Interviewer: The target is the ATPase subunit of an ABC-type Fe3+/spermidine/putrescine transport system from Treponema.

Target sequence: MKYFEAEHIYKKFPDMTVDLSMAAEKGTFTTILGPSGSGKSTALRIIAGLEKNESNTRIYLNGKKISDLPCSQRNCGMVFQNSALFMNLNVQQNIEYGLINRRIKKAERNIMTKTWLEKFGMSGFEKRKCTTLSGGEMQRIALIRTLIVKPDLILLDEPMSALDAPLRKKLASEIHTLQKKENLTIIMVTHDIEEAKNISDNIILIKHGKAAWEGSSTDFSEKLFESC

Starting binder: MSFEEFFKFFKEQFEFFLFTFGNTDLSPFDHSILNKLIEAFRKGDLEKVKKLFKELKKKNSKDPLAKIFARDFYQSVKQLKQNQ

A model of the two together, with the target as the first chain:
Amino acid sequence: MKYFEAEHIYKKFPDMTVDLSMAAEKGTFTTILGPSGSGKSTALRIIAGLEKNESNTRIYLNGKKISDLPCSQRNCGMVFQNSALFMNLNVQQNIEYGLINRRIKKAERNIMTKTWLEKFGMSGFEKRKCTTLSGGEMQRIALIRTLIVKPDLILLDEPMSALDAPLRKKLASEIHTLQKKENLTIIMVTHDIEEAKNISDNIILIKHGKAAWEGSSTDFSEKLFESC
Amino acid sequence: MSFEEFFKFFKEQFEFFLFTFGNTDLSPFDHSILNKLIEAFRKGDLEKVKKLFKELKKKNSKDPLAKIFARDFYQSVKQLKQNQ
């Protein structure tokens, strides 16, 4: 059994049906690539437990069936398109949010926050108000917030789409480097072919809710995006 | 910030909140309250927004993280009104 397996990720809409099966090895970067309305974000949200799955949907992560668990118990982390930071909290308060729920003591949370900020070149940001951050800085804080609880699977929902082109390339490079260095298991959804090709180990092309192609990112041709 | 952008941002904040409450059973009712809040805001029914916000806050009153979420939502709604 692979590290991550999903059978029959299913949701019916009036004009489309999402029906996707997929798998991922530990420490790999898999991208679900598709146009707007293809069902890629729905599939990711069903994996996360944020959308209700059907009774015959089966999702396994790290040897455990997670499809019947609430999202908080799946040991997944999620980074949203718009960072989803709590704007009334400072940087440290956002980052340590999940650690408080796990009852990690203040002194330890401070050390962990400092360490992760240093990894992203943001030393000293702890007390910074989130309203003073750039979009790229907010996404880095959202990523740190997710990673600090050490999830088994990281889910990225169009993580660069709200950023300007130079910032998108910079964040994509940083995520790629971090994934390789920390041996992270990531599933990302995007509509951007360049992002998918440059950051991924494997690509699943989705059209009209179904897999149209699956393979190594090195085998992916842009014509596959057009022909389906 | 447009209304569509605010709606998406607020929904994602609520969803991240769900990820952090491993030992708190947030029922589908709390997710339904979010949808009702968004619909009331889209219609400009501020009295219903205020009522639904109080219901959400009351149901999570014993959890300090839920209180923080409720405050952040309230400030976001005020900021959006101020910019329109």

Designer: Every structure and outcome here is computed, with nothing measured in a lab.

Interviewer: Characterise the predicted outcome of p.Phe19Leu in the binder.

Designer: Improved binding, so this becomes the parent sequence. The starting binder has no reliably modelled placement, whereas Leu19, in helix 1, settles against the target's Leu50, Met78 and Phe80. A smaller hydrophobic side chain may fit this greasy patch more easily than a ring.

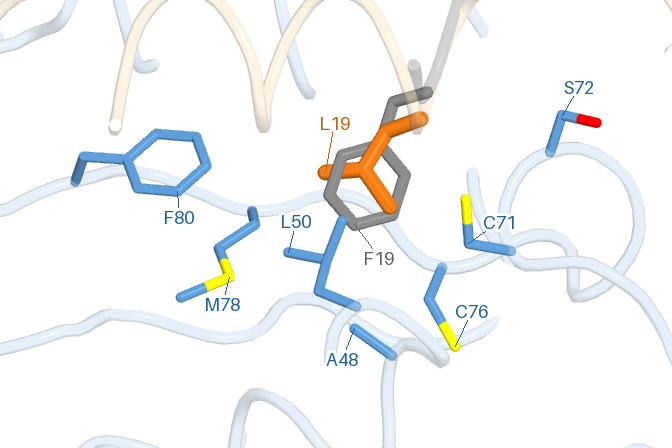
The p.Phe19Leu substitution near target Leu50, Met78 and Phe80, with the old side chain gray, the new one orange and target residues blue. These views use one predicted model apiece and draw its polar contacts as dashes; the discussion ignores those that don't recur across predictions.

Interviewer: Does p.Asp72Asn make the binder bind better?

Designer: No, predicted binding stays about the same, and the parent stands. Asp72, in helix 4, rests against target Asn88. Asn keeps that contact, reaches target Phe86 and hydrogen-bonds to the Met87 backbone, for no net benefit.

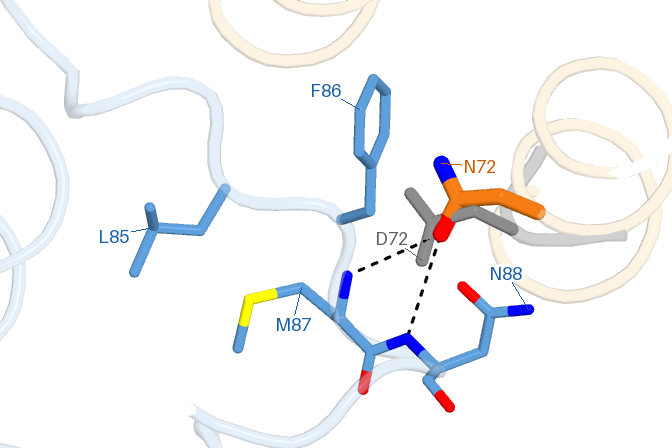
The p.Asp72Asn substitution beside target Phe86, Met87 and Asn88.

Interviewer: Does p.Phe9Tyr/p.Glu12Ser/p.Leu65Gln gain or lose affinity?

Designer: Neither; predicted affinity is essentially unchanged, so we keep the parent. In helix 1, Tyr9 adds a hydrogen bond to the target's Leu85 backbone, and Ser12 removes a negative charge near target Asp157. In helix 4, Gln65 retains target Ile100 but loses Tyr97 and Asn101. Gains and losses may cancel.

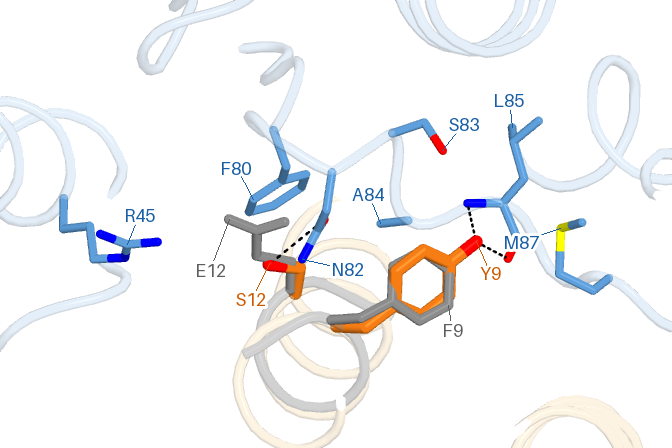
The p.Phe9Tyr/p.Glu12Ser substitutions near target Phe80, Asn82, Ala84, Leu85 and Met87.

Interviewer: How does p.Lys8Glu/p.Glu15Tyr/p.Asn60Phe affect binding?

Designer: Predicted binding improves, and all three enter the parent. In helix 1, Tyr15 gives up glutamate's salt bridge to target Arg45 but still lies against Arg45, Leu50 and Phe80, a largely nonpolar surface that plausibly suits a ring. Position 8 trades a hydrogen bond to target Gln81 for a glancing contact with Asn82, and loop position 60 makes no lasting contact. Binder Glu12 also loses its close approach to target Asp157. No single substitution can take the credit.

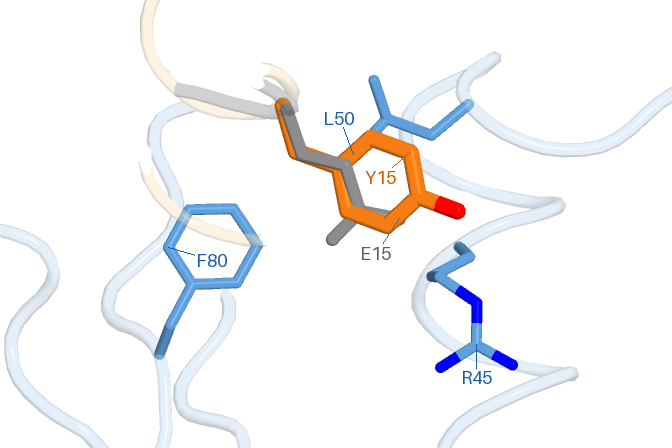
The p.Glu15Tyr substitution beside target Arg45, Leu50 and Phe80.

Interviewer: Is p.Leu18Met any better?

Designer: No, it is predicted to bind worse and is dropped. Leu18, in helix 1, sits against target Leu50, while Met only grazes Leu50, Cys71 and Ser72. The binder's Phe21 and Leu65 also lose backbone hydrogen bonds, though Gly22 gains one. Branched leucine probably makes a firmer contact than flexible methionine.

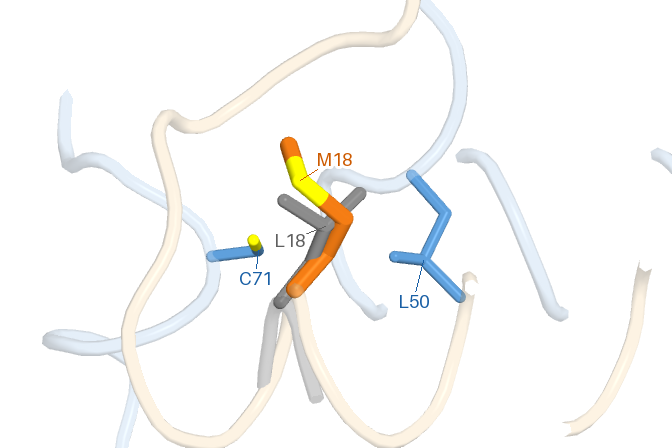
The p.Leu18Met substitution near target Leu50 and Cys71.

Interviewer: Tell me whether p.Glu12Met/p.Phe16Leu/p.Thr20Gly gains or loses affinity.

Designer: It loses predicted affinity, so the parent stays. All three lie in helix 1. Met12 cannot make glutamate's hydrogen bonds to target Asn82. Leu16 keeps target Phe86 and Arg145 but loses Tyr97. Gly20 gives up threonine's light contact with target Tyr97 and Gly98, and glycine tends to loosen helices. Any of these could contribute.

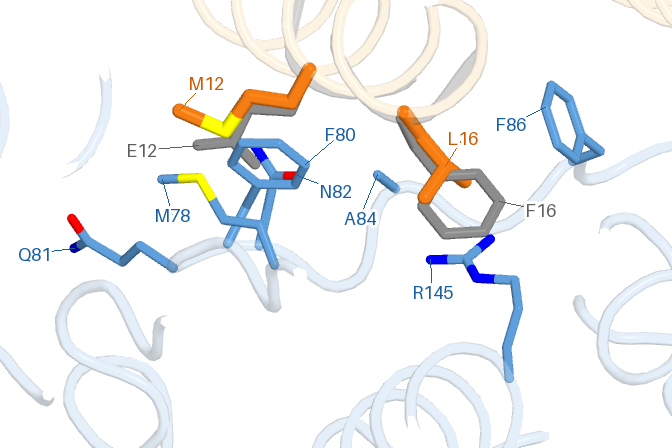
The p.Glu12Met/p.Phe16Leu substitutions near target Phe80, Asn82, Phe86 and Arg145.

Interviewer: What does p.Leu65Gln do by itself?

Designer: It sharply impairs predicted binding and is discarded. Leu65 nestles against target Tyr97, Ile100 and Asn101, with a backbone hydrogen bond to Tyr97. Gln only skims them and loses that bond, suggesting that this patch prefers a hydrophobic side chain. In the earlier neutral step, its companion substitutions or the different parent may have masked the cost.

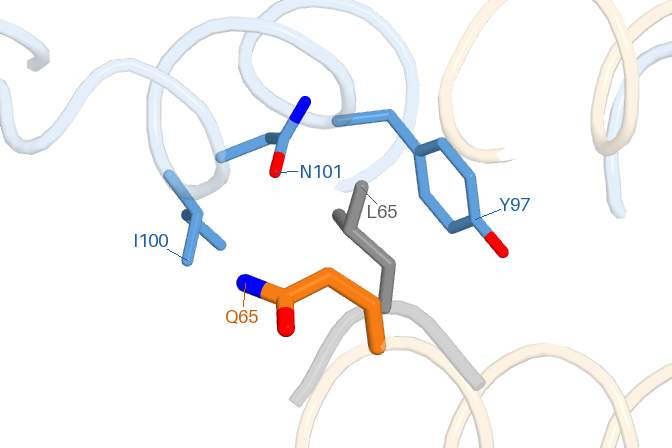
The p.Leu65Gln substitution beside target Tyr97, Ile100 and Asn101.

Interviewer: Does p.Gln13Ile/p.Phe16Leu/p.Pro64Arg help?

Designer: No, predicted binding is far worse, and we keep the parent. There, Gln13 in helix 1 contacts target Ala84 and Phe86 and hydrogen-bonds to the Leu85 backbone, which an isoleucine side chain cannot do. Phe16 meets target Phe86, Tyr97 and Arg145, and Pro64 in helix 4 meets Ile100. The variant cannot be placed with confidence, so there are no new contacts to compare.

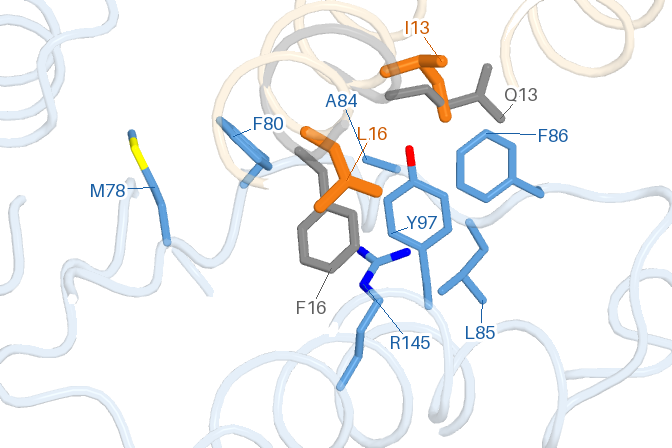
The p.Gln13Ile/p.Phe16Leu substitutions near target Ala84, Leu85, Phe86, Tyr97 and Arg145.

Interviewer: Does affinity rise or fall with p.Thr20Met/p.Val49Gly/p.Lys62Asp?

Designer: It rises in the prediction, giving a new parent. Thr20 only brushes target Tyr97 and Gly98; the longer, nonpolar Met lies against both and reaches Val149. Binder positions 49, in helix 3, and 62, in a loop, have no consistent target contact before or after. Met20 is the most visible explanation, though it is not tested alone.

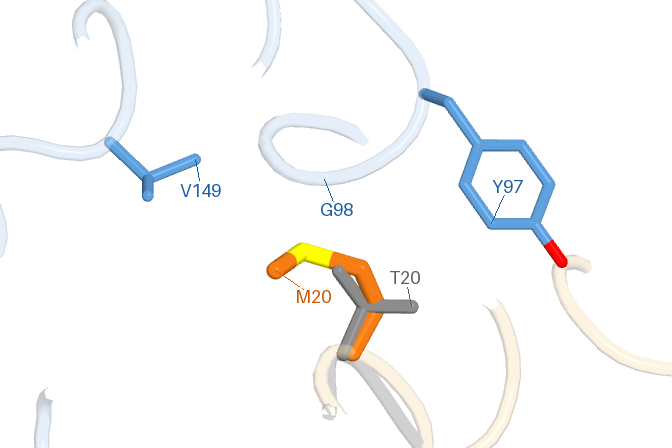
The p.Thr20Met substitution beside target Tyr97, Gly98 and Val149.

Interviewer: Characterise the outcome of p.Ala66Ile/p.Phe69Met/p.Gln75Ile.

Designer: Predicted binding is impaired, and these helix 4 changes are left behind. Ile66 loses alanine's faint contact with target Tyr97, Ile75 loses glutamine's contact with Asn88, and Met69 still meets Phe86. Binder Asp63 gains a hydrogen bond to target Tyr97, but Phe16 loses touch with that ring and Leu65 loses its bond to it. The helix may sit less well.

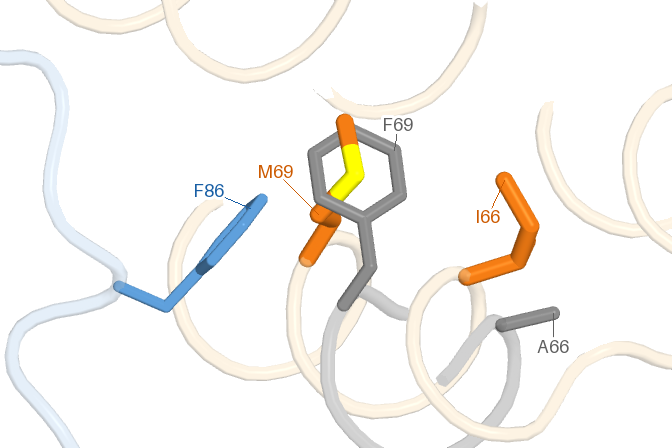
The p.Ala66Ile/p.Phe69Met substitutions near target Phe86, with the old binder laid onto the new pose.

Interviewer: Does p.Phe21Trp strengthen binding?

Designer: No, predicted binding is about the same, so Phe stays. This loop residue hydrogen-bonds to target Ser72 through its backbone, which either side chain allows.

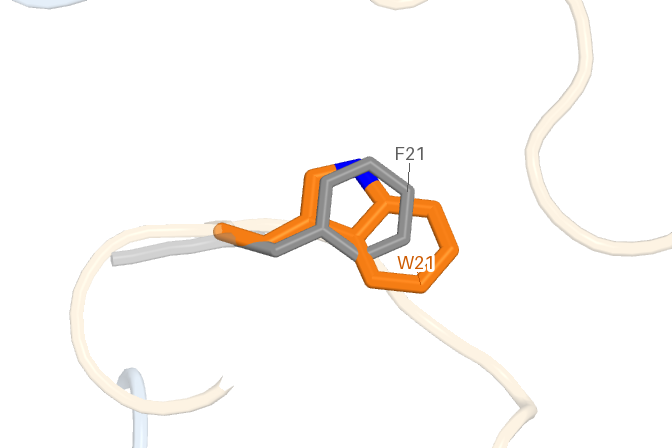
The p.Phe21Trp substitution, with no target residue close enough to be drawn.

Interviewer: Is p.Ala66Ser/p.Phe69Ile a gain or a loss?

Designer: A large predicted loss, so the parent stands. Ser66 no longer reaches target Tyr97, while Ile69 still meets Phe86. Binder Leu65 loses its bond to target Tyr97 and its contact with Ile100, and binder Phe21 now meets Tyr97 and Asn101. Losing the ring at 69 may rearrange the interface, but Ser66 could share the blame.

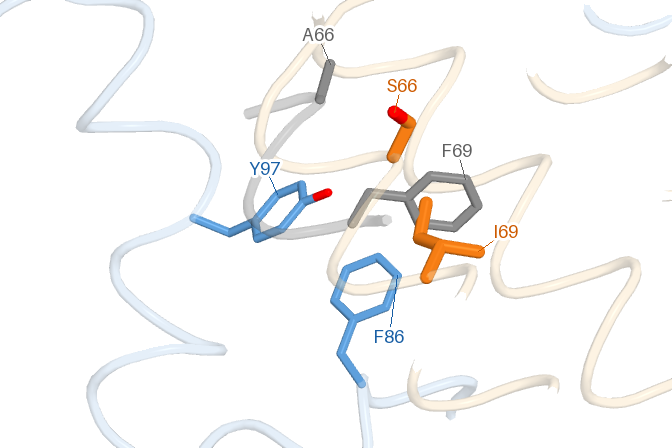
The p.Ala66Ser/p.Phe69Ile substitutions near target Phe86 and Tyr97.

Interviewer: What is the effect of p.Phe9Leu/p.Phe21Ile/p.Leu65Met?

Designer: Predicted binding is about unchanged, and none is carried forward. Leu9 keeps target Ala84 but loses Asn82, Leu85 and Met87. Ile21 preserves the backbone bond to target Ser72, and Met65 reproduces leucine's contacts, consistent with that position needing hydrophobic character more than one exact shape.

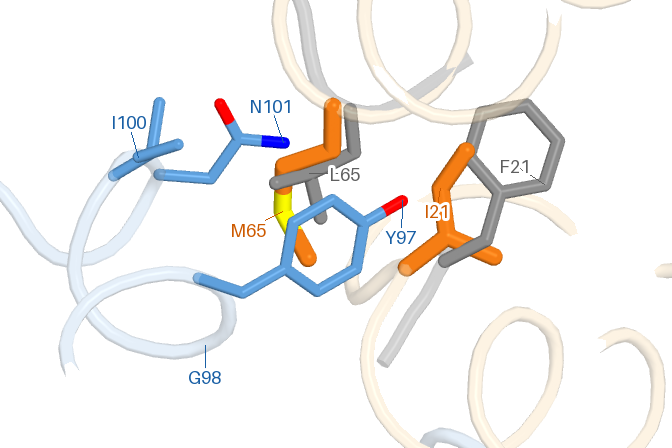
The p.Phe21Ile/p.Leu65Met substitutions, with target Tyr97, Gly98, Ile100 and Asn101.

Interviewer: Does p.Ile68Met improve binding?

Designer: No, it is predicted to bind far worse, so Ile stays. Ile68, in helix 4, lies against target Leu89 and Tyr97; Met leaves Leu89 for Ile100. Helix 1 is affected too, with Phe16 losing target Phe80 and Met20 losing Tyr97. Compact, branched isoleucine seems to help seat both helices.

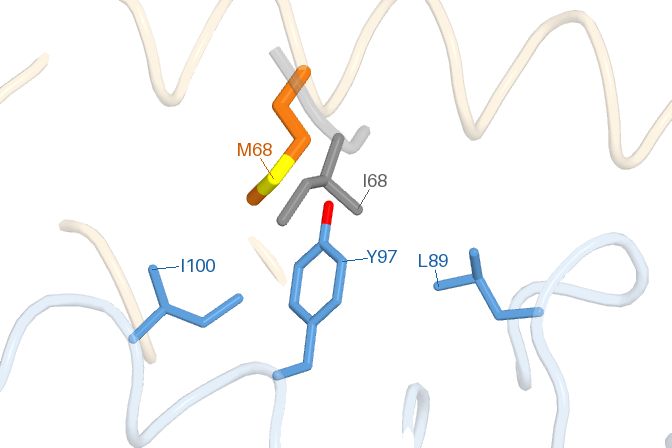
The p.Ile68Met substitution near target Leu89, Tyr97 and Ile100.

Interviewer: Tell me whether p.Asn23Gly/p.Asn35Arg gains or loses affinity.

Designer: It gains predicted affinity and becomes the parent. Neither loop position 23 nor position 35 in helix 2 has a stable target contact, before or after, and binder Phe9 loses target Asn82. The contacts don't explain this gain.

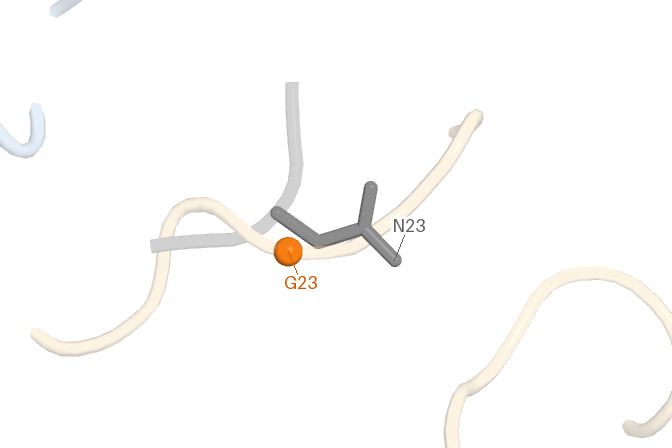
The p.Asn23Gly substitution, with no target residue near enough to be drawn.

Interviewer: Characterise the outcome of p.Pro28Ala/p.Asp63Asn/p.Phe69Val.

Designer: Predicted binding is severely impaired, and the parent is retained. In the loops, Ala28 loses proline's contact with target Leu50, and Asn63 loses aspartate's hydrogen bond to Asn101. Val69 still touches target Phe86, but binder Asp72 and Ser76 each lose a bond to Asn88. Replacing Phe69 again accompanies a loss, though never in isolation.

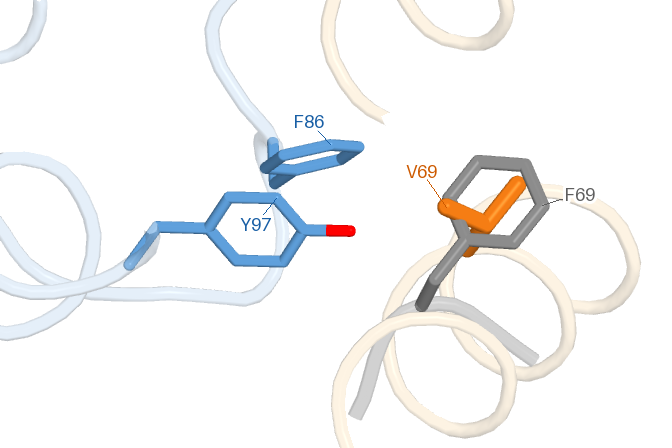
The p.Phe69Val substitution near target Phe86 and Tyr97.

Interviewer: Does p.Phe16Leu alone bind better?

Designer: No, far worse in the prediction, so Phe stays. Leu still meets target Phe86, Tyr97 and Arg145, but binder Met20 loses target Val149 and Ile68 loses Leu89. The larger ring probably fills this aromatic site and supports its neighbours. This may also account for part of both earlier losses involving Leu16.

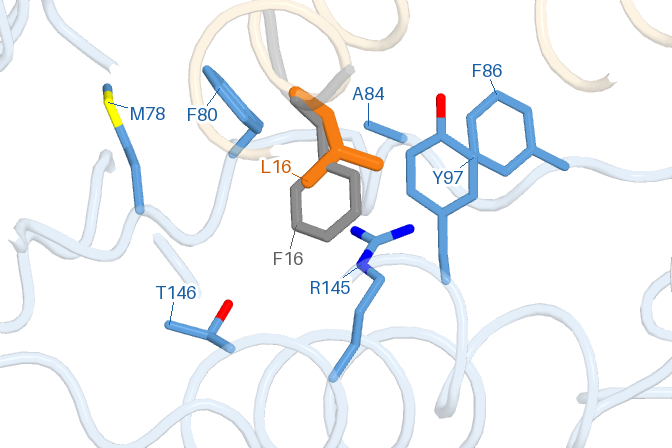
The p.Phe16Leu substitution among target Phe80, Phe86, Tyr97 and Arg145.

Interviewer: Does p.Pro28Leu/p.Leu65Gln/p.Asp72Asn gain or lose affinity?

Designer: It loses a great deal of predicted affinity and is dropped. Leu28 loses target Leu50. Asn72 trades aspartate's hydrogen bonds to target Asn88 for a bond to the Met87 backbone. Gln65 keeps its contacts and adds hydrogen bonds to target Tyr97 and Asn101, while binder Asp63 loses its bond to Asn101. Extra hydrogen bonds need not make up for lost hydrophobic contact, although the three effects cannot be separated.

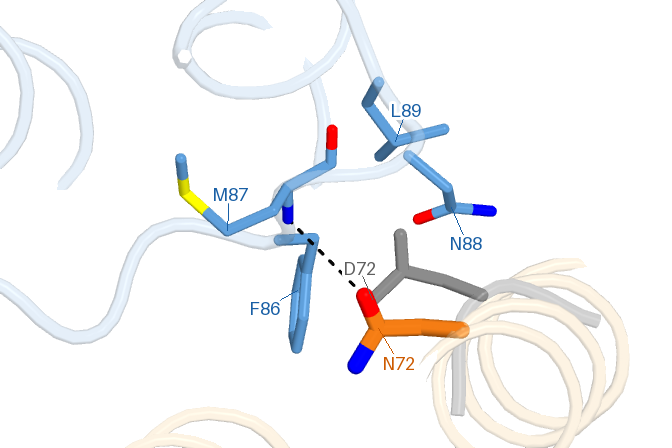
The p.Asp72Asn substitution beside target Phe86, Met87, Asn88 and Leu89.

Interviewer: Which design comes out best overall?

Designer: The one carrying p.Lys8Glu/p.Glu15Tyr/p.Phe19Leu/p.Thr20Met/p.Asn23Gly/p.Asn35Arg/p.Val49Gly/p.Asn60Phe/p.Lys62Asp. It is predicted to bind far better than the start, with a confidently modelled interface.

Its sequence is: MSFEEFFEFFKEQFYFFLLMFGGTDLSPFDHSILRKLIEAFRKGDLEKGKKLFKELKKKFSDDPLAKIFARDFYQSVKQLKQNQ

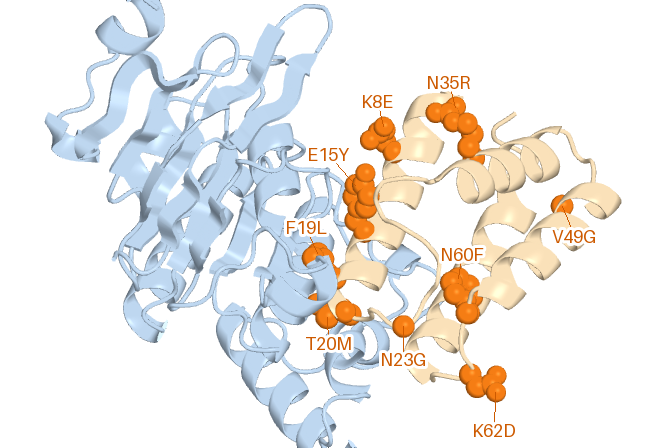
The final complex, with the target pale blue, the binder pale orange and side chains that differ from the start as orange spheres.

Interviewer: What does this target want from a binder?

Designer: The predictions favor well-fitted hydrophobic side chains on helices 1 and 4. Single substitutions give the clearest evidence: aromatic Phe16 against target Phe86, Tyr97 and Arg145; Leu18 and Leu19 by target Leu50; Ile68 against target Leu89 and Tyr97; and Leu65 against target Tyr97 and Ile100, where Met also seems tolerated. Combined steps lend weaker support to Tyr15, Met20, Pro28 and Phe69.

Polar binder residues complete the modelled interface: Glu12 bonds to target Asn82, Gln13 to the Leu85 backbone, Asp63 to Asn101, and Asp72 and Ser76 to Asn88. Binder positions 9 and 21 appear more forgiving.

The predictions argue against shrinking Phe16 to leucine, restoring the ring at 19, putting polar glutamine at 65, or swapping the branched side chains at 18 and 68 for methionine.